A leucine juts from the middle of a helix on the target, an HPt domain-containing protein from Thioclava, offering a hydrophobic knob for a binder to pack around. The binder here is a 92-residue helical minibinder. All structures, and all shifts in binding, come from computation and not from measurement.

Target sequence: MVNVQTENHGVNLVIAQIRRDFVASLLQRSLTLEALKLAAAAAQDKDQAVFEIGAMAHKIAGVAGTLGFDRLSEISLALDTLIGPAGGGNHATTESWTKVQDLVETLLDEMEALMDQADS

Starting binder: MSKEEILEELRRRFRPLIDEFLDYEEEKILRRLENGEISAELAEALLSFLKNGFGEVEVFFDMFVEQGNEEAVRRIYERAKRLFEMILRRER

Structure prediction before any mutation:
């Protein structure tokens, strides 16, 4: 009884620490993501910046889902899906860039909301 | 003027802004730790970000400086300030 609770308590503490570390990492990730968005907005050829946005979204979606940040994972996956594998999606048109920008803003808002939460 | 000289001149124009931000946020983190307002663990994480993690964003500052895009530099700077203040506030 106590041994089983102790083992589960230890695993829960490790998972909680990993979740806190991930939320702390969102500071750098959100700054980088905004910089990529601004770089893409200024660029005539947006392919590289959009590719990097998609790569970040892909990584966030996987980690966030594993750690139970479901809304962050959902938004990140939507952005990853919109851009497509290896940046081969519909990324260069005015309509697709508008959709990418909208999802990036939504992702940034959710990242900020997680960092703003009272307990971590 | 070579590309390197142009980049160095533009960095000289914007370096004080970046350095002032880093010094200000470091001072705020240390003051809040000293006052018991944040944990040592959080303070260490934020100081580590200032020293090691901000470098990725600095590359974008250099790029925006080369483009003359002061608005992009300001937007990133203002977001960094807002996020740091928010994180430091919530640990109270």
């Amino acid at each position: 009884m106590v041994n089983v609770q102790t083992e589960n308590h230890g695993v829960n503490l490790v998972i909680a620490q990993i979740r806190r570390d991930f939320v702390a990492s969102l500071l750098q990730r959100s700054l980088t993501l905004e910089a990529l968005k601004l770089a893409a907005a200024a660029a005539q050829d947006k392919d590289q910046a959009v590719f990097e946005i998609g790569a970040m979204a892909h990584k966030i979606a996987g980690v966030a889902g594993t750690l139970g940040f479901d809304r962050l994972s959902e938004i990140s996956l939507a952005l990853d899906t919109l851009i497509g594998p290896a940046g081969g999606g519909n990324h260069a048109t005015t309509e697709s860039w508008t959709k990418v920008q909208d999802l990036v803003e939504t992702l940034l808002d959710e990242m900020e909301a997680l960092m703003d939460q009272a307990d971590s | 003027m070579s590309k390197e000289e142009i980049l160095e001149e533009l960095r000289r124009r914007f370096r004080p802004l970046i350095d002032e931000f880093l010094d200000y946020e470091e001072e705020k983190i240390l003051r809040r730790l000293e006052n018991g307002e944040i944990s040592a663990e959080l303070a260490e994480a934020l100081l580590s970000f200032l020293k090691n993690g901000f470098g990725e964003v600095e590359v974008f500052f250099d790029m925006f400086v080369e483009q003359g895009n002061e608005e992009a530099v300001r937007r990133i700077y203002e977001r960094a300030k807002r996020l740091f203040e928010m994180i430091l506030r919530r640990e109270r």

That leucine is the target's Leu31. The binder's second and third helices surround it with Phe49, Val57, Arg79 and Ala80. Farther along, binder Phe60, Phe64 and Ile76 cover the target's Ala35, Leu36, Leu38 and Ala39, while binder arginines pair with the target's Glu34, Glu112 and Asp116. Each variant is made from the best design so far, the incumbent, and compared with it.

Q: Binder Ala80, in the third helix, rests against target Leu31. Were the binder to carry A80G, how would it fare relative to the incumbent?

A: It is predicted to be on par, and the alanine stays. Glycine lacks the methyl group and only grazes Leu31, a loss that this design seems able to absorb.

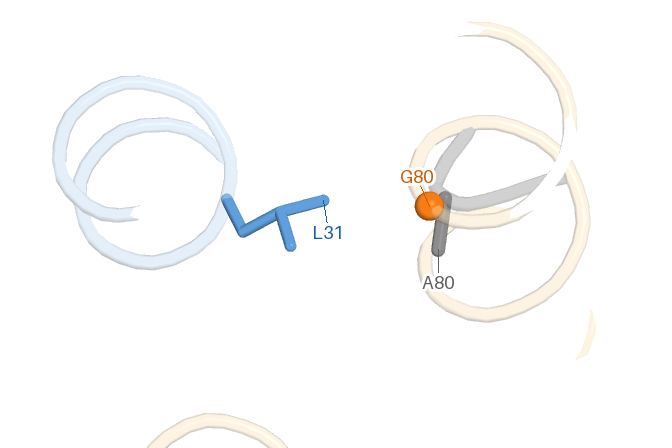
A80G beside target Leu31, with the old side chain in gray, the new in orange and target residues in blue. The close-ups each come from a single predicted structure, whose polar contacts are dashed; the discussion ignores those that don't recur across predictions.

Q: Binder Val57 meets target Leu31 from the second helix. Suppose V57T were introduced. What would happen to binding?

A: It is expected to weaken. The variant has no reliable modelled placement, so its contacts are unknown. Threonine keeps valine's shape but trades a methyl for a hydroxyl, which probably sits poorly against a leucine.

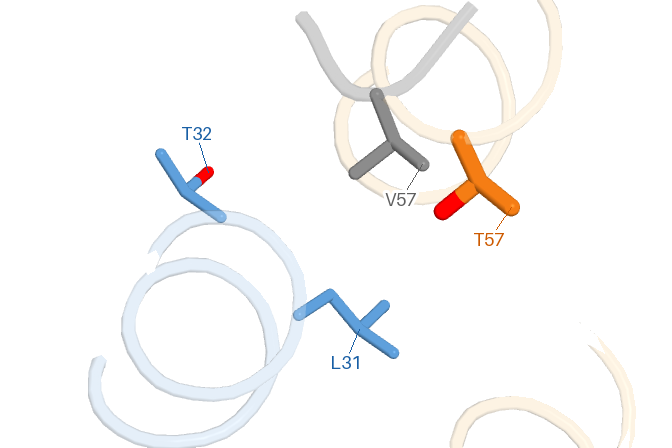
V57T with target Leu31 and Thr32.

Q: Will V57P, replacing that same valine beside target Leu31, let the binder engage more strongly?

A: No, far less strongly, by prediction. Again no dependable complex emerges. Proline lacks the backbone hydrogen that a helix uses for bonding, so it may distort the second helix as well as disturb the packing.

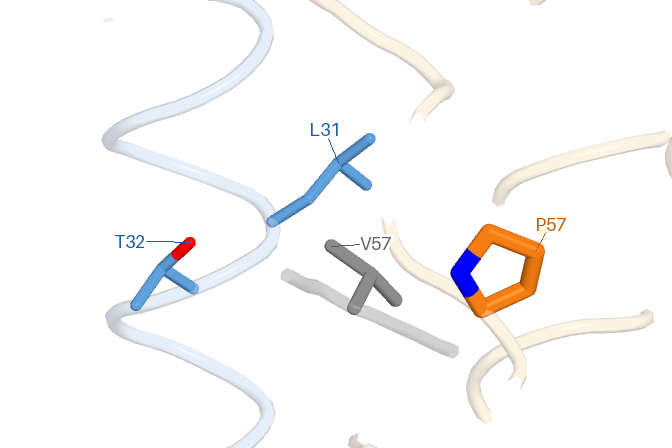
V57P laid onto the incumbent's pose, near target Leu31 and Thr32.

Q: Binder Lys28, in the first helix, has no lasting contact with the target. Were the binder to carry K28A, how would it fare?

A: Likely better, according to the prediction, and this variant becomes the incumbent. Ala28 also stays clear of the target. Elsewhere, binder Arg90 settles against target Gln117, and binder Arg89 loses its salt bridge to target Asp116. Alanine may steady the helix, but the contacts offer no clear explanation.

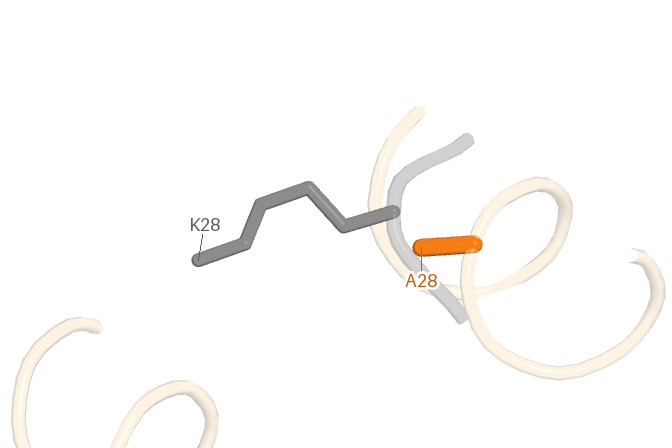
K28A, with no target residue near enough to draw.

Q: Binder Arg90, at the end of the third helix, hydrogen-bonds to the backbone of target Met115, Asp116 and Gln117, lies against the latter two and forms a salt bridge with Asp116. Suppose R90K were introduced. What would happen?

A: Computed binding changes little, so the incumbent stands. Lys90 lacks the salt bridge, but keeps a bond to the Asp116 backbone and lies along target Asp116, Gln117 and Ala118. Either long, positive side chain appears to serve.

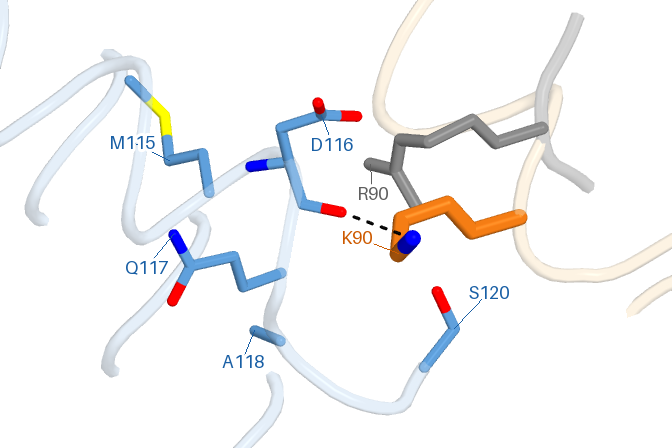
R90K among target Met115, Asp116, Gln117, Ala118 and Ser120.

Q: Binder Glu56, in the second helix, just brushes target Gln28 and Thr32. Will E56P let the binder engage more strongly?

A: No, predicted binding is much weaker. No trustworthy pose is found. With so little direct contact to lose, the likelier cause is that this design copes badly with proline in a helix that carries the interface.

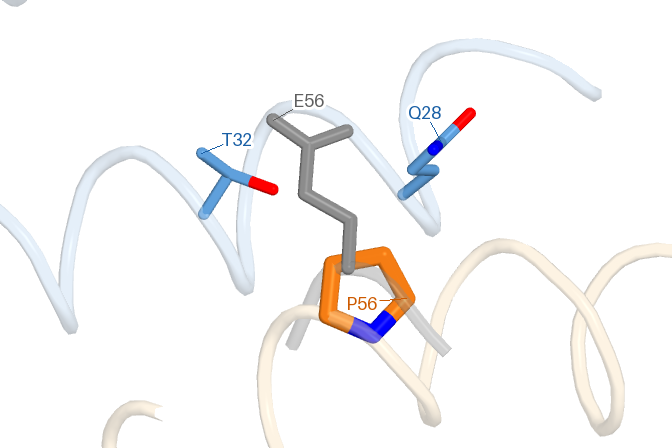
E56P near target Gln28 and Thr32.

Q: Binder Phe64, in the second helix, covers target Ala35, Leu38 and Ala39. Were the binder to carry F64L, how would it compare?

A: It is predicted to fare far worse, and its position on the target becomes uncertain. Leucine is hydrophobic too, but the target's small alanines probably leave a space that the broad aromatic ring fills better.

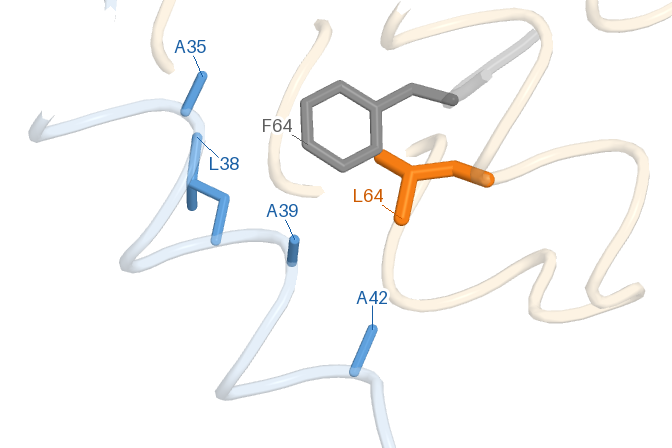
F64L laid onto the incumbent's pose, with target Ala35, Leu38, Ala39 and Ala42.

Q: In the third helix, binder Met86 lies against target Glu112, Met115 and Asp116, while binder Arg90 holds the target's Met115 to Gln117. Suppose M86I/R90K were introduced. What would happen to binding?

A: It is expected to improve, and both changes join K28A in the incumbent. Ile86 touches Glu112 and Asp116, Lys90 bonds to the Met115 backbone and leans on Asp116, and binder Phe60 gains contact with target Ala39. Since R90K alone makes little difference, the less flexible isoleucine probably contributes, by itself or together with the lysine.

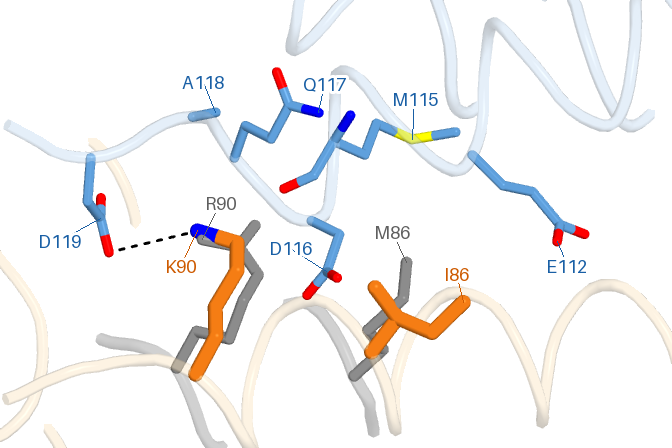
M86I/R90K with target Glu112 and the stretch from Met115 to Asp119.

Q: Binder Leu42, early in the second helix, makes no consistent contact with the target. Will L42Y let the binder engage more strongly?

A: No, less strongly in the prediction. Tyr42 finds no steady partner either, although binder Glu56 gains a hydrogen bond to target Gln28. The contacts do not explain the decline; perhaps the bulkier ring has a cost that nothing here repays.

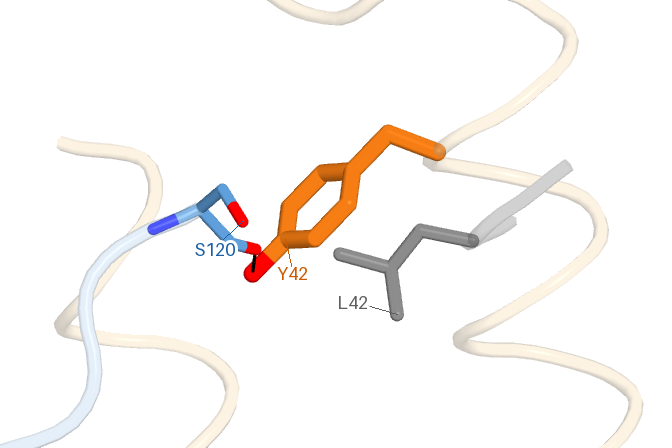
L42Y near target Ser120, with the old binder laid onto the new pose.

Q: Binder Ala80 still rests on target Leu31. Were the binder to carry A80G on top of K28A/M86I/R90K, how would it fare?

A: Far worse than the incumbent, as computed. Gly80 again scarcely reaches Leu31, and this time binder Leu83 loses its contact with that leucine too. The wider loss of packing may be why a change tolerated in the starting design is costly here.

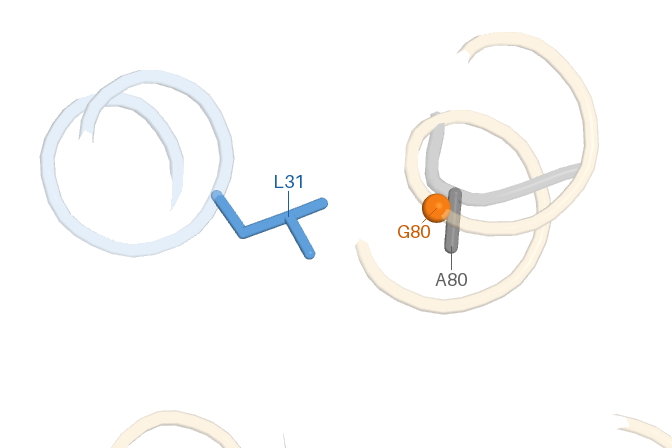
A80G and target Leu31.

Q: Binder Phe54, in the second helix, presses on target Leu31 and makes a backbone hydrogen bond to target Gln28. Suppose F54N were introduced. What would happen to binding?

A: The prediction is that it would weaken. Asn54 keeps neither interaction. A short, polar amide is presumably a poor substitute for a ring that helps bury the target's leucine.

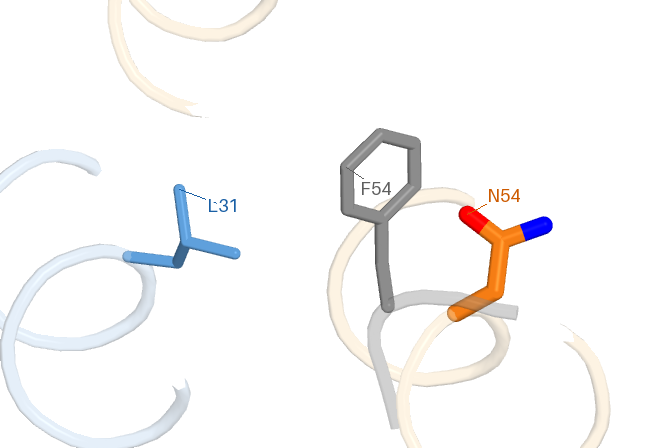
F54N beside target Leu31.

Q: Binder Phe21, in the first helix, has no regular contact with the target. Will F21Y let the binder engage more strongly?

A: Yes, far more strongly by prediction, and F21Y enters the incumbent. Tyr21 lies against target Leu27. Binder Arg32 gains a hydrogen bond to target Gln17 and a salt bridge to target Asp21, though it also nears the target's like-charged Arg20. Binder Phe49 leaves target Leu27 and Leu31, and binder Leu83 leaves Leu31. The added hydroxyl seems to favor a shifted seating that brings the first helix into play.

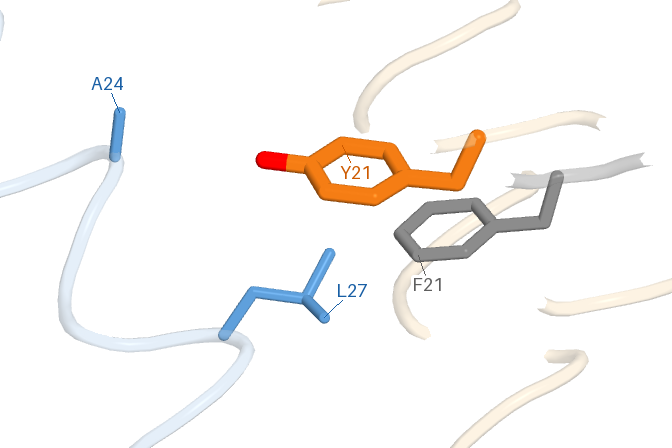
F21Y with target Ala24 and Leu27, the old binder laid onto the new pose.

Q: The binder's own Glu34, in the first helix, has no stable partner on the target. Were the binder to carry E34A, how would it fare?

A: Far worse in predicted binding. Ala34 has no partner either, and the distant binder Lys90 loses a backbone hydrogen bond to target Ser120. That hardly explains so large a drop. The glutamate may instead support the binder's fold or charge balance.

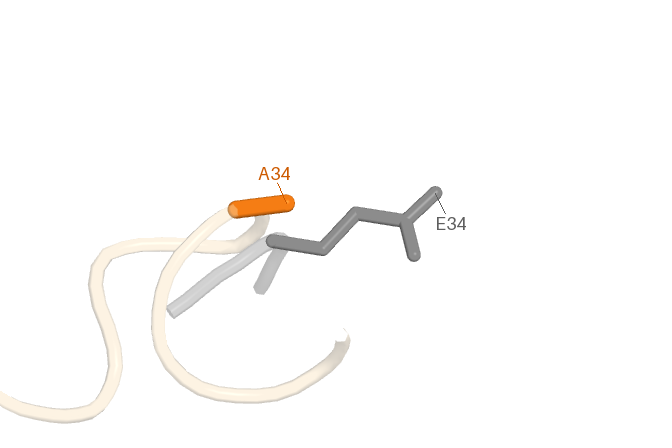
E34A, with the old binder laid onto the new pose and no target residue close enough to show.

Q: Binder Glu56 now rests on target Thr32, near the target's negative Glu52. Binder Arg75, in the third helix, rests on target Leu38, near the target's positive Lys37. Suppose E56P/R75K were introduced. What would happen?

A: Probably little change in modelled binding, and neither change is kept. Pro56 skims Thr32, Lys75 stays on Leu38, and binder Gln67 gains a hydrogen bond to target Gln44. Both like-charge encounters vanish, which might offset a cost from proline. Whether R75K or the altered incumbent makes E56P tolerable remains unresolved.

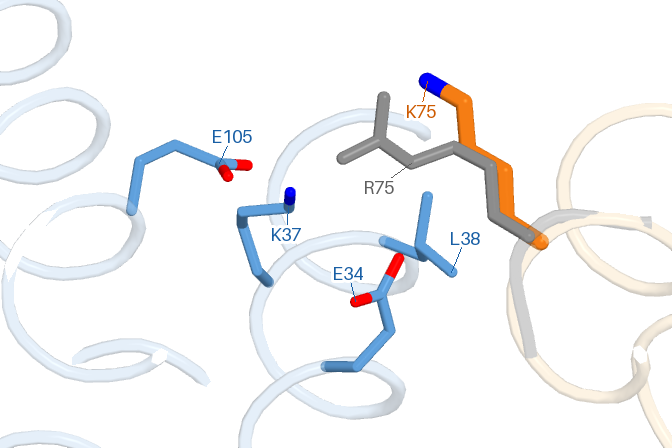
R75K with target Glu34, Lys37, Leu38 and Glu105.

Q: Binder Leu42 now lies just within reach of target Asp21. Will L42Y let this incumbent engage more strongly?

A: No, about as strongly in the prediction, so the leucine remains. Tyr42 lies against Asp21 and hydrogen-bonds to it, while binder Lys90 loses its backbone bond to target Ser120. Having a polar partner may now let tyrosine break even.

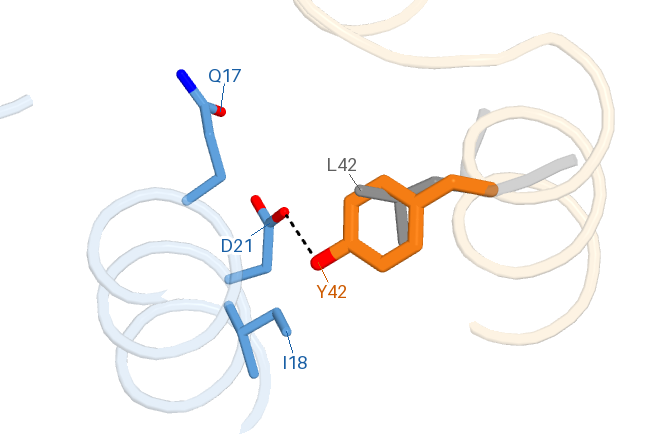
L42Y near target Gln17, Ile18 and Asp21.

Q: Binder Glu37, in the loop after the first helix, grazes target Gln17, as binder Leu42 does target Asp21. Were the binder to carry E37D/L42Y, how would it fare?

A: It is expected to match the incumbent, which stays. The shorter Asp37 has no steady contact, Tyr42 again touches and bonds to Asp21, and binder Glu25 comes close to that same negative residue. Attraction and repulsion may roughly cancel.

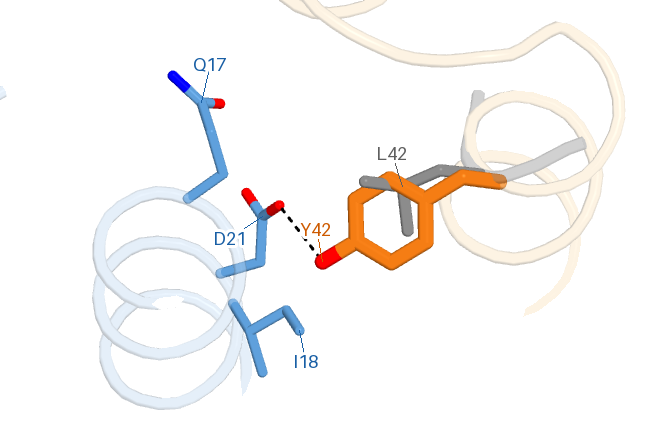
The L42Y change of this pair, with target Gln17, Ile18 and Asp21.

Q: Suppose E37D alone were introduced, shortening the binder loop residue that brushes target Gln17. What would happen to binding?

A: Little change is predicted, and the variant is not adopted. Asp37 touches Gln17 just as lightly. Binder Ile86 gains contact with target Met115, while binder Lys90 loses backbone hydrogen bonds with target Asp116 and Ser120. Side-chain length seems unimportant at this fringe of the interface.

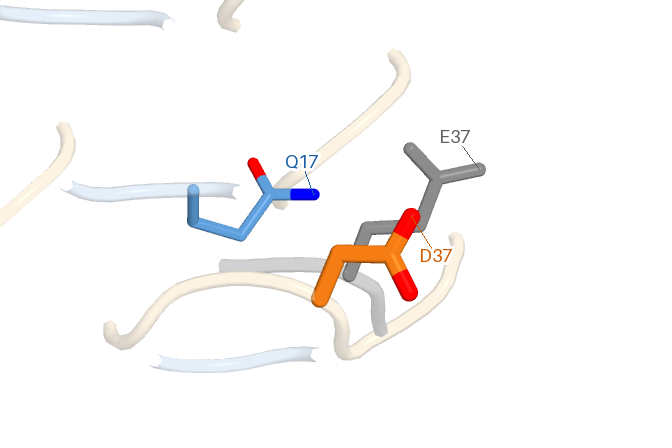
E37D beside target Gln17.

The best design overall carries F21Y/K28A/M86I/R90K. It is predicted to bind far better than the start, and its interface is modelled with confidence.

Final binder: MSKEEILEELRRRFRPLIDEYLDYEEEAILRRLENGEISAELAEALLSFLKNGFGEVEVFFDMFVEQGNEEAVRRIYERAKRLFEIILRKER

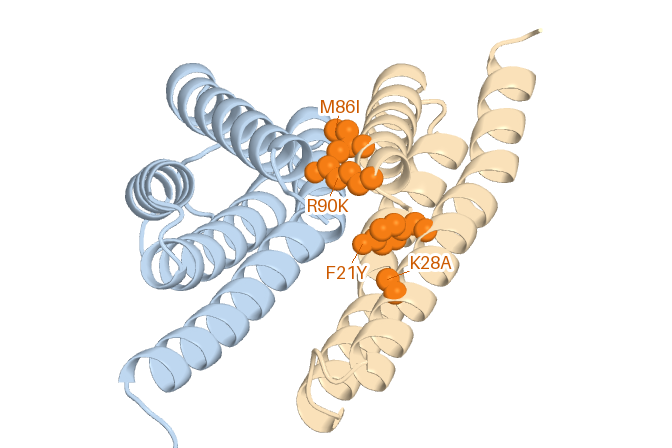
The final complex, with the target in pale blue, the binder in pale orange and the side chains that differ from the start as orange spheres.

The predictions favor a binder that covers the target's hydrophobic strip, from Leu27 through Leu31 to Ala39, with closely fitting nonpolar side chains. That means binder Phe54, Val57 and Ala80 around target Leu31, and an aromatic ring at binder position 64 over target Leu38 and Ala39, with binder Phe60 and Ile76 alongside. They strongly favor tyrosine at binder position 21, against target Leu27, in a pose where binder Arg32 reaches target Gln17 and Asp21.

Along the acidic border, the modelled interface uses positive side chains: binder Arg79, Arg82 and Arg89 meet target Glu34, Glu112 and Asp116, though no variant tests them. Binder Ile86 with Lys90 is favored near the target's C-terminus. Away from the interface, the binder does better with alanine at position 28 and with its glutamate kept at position 34.

The predictions argue against polar replacements at binder positions 54 and 57, leucine at 64 and proline at 57. Proline at 56 and glycine at 80 are also best avoided, since each is tolerated in one setting, very costly in another, and never brings a predicted gain.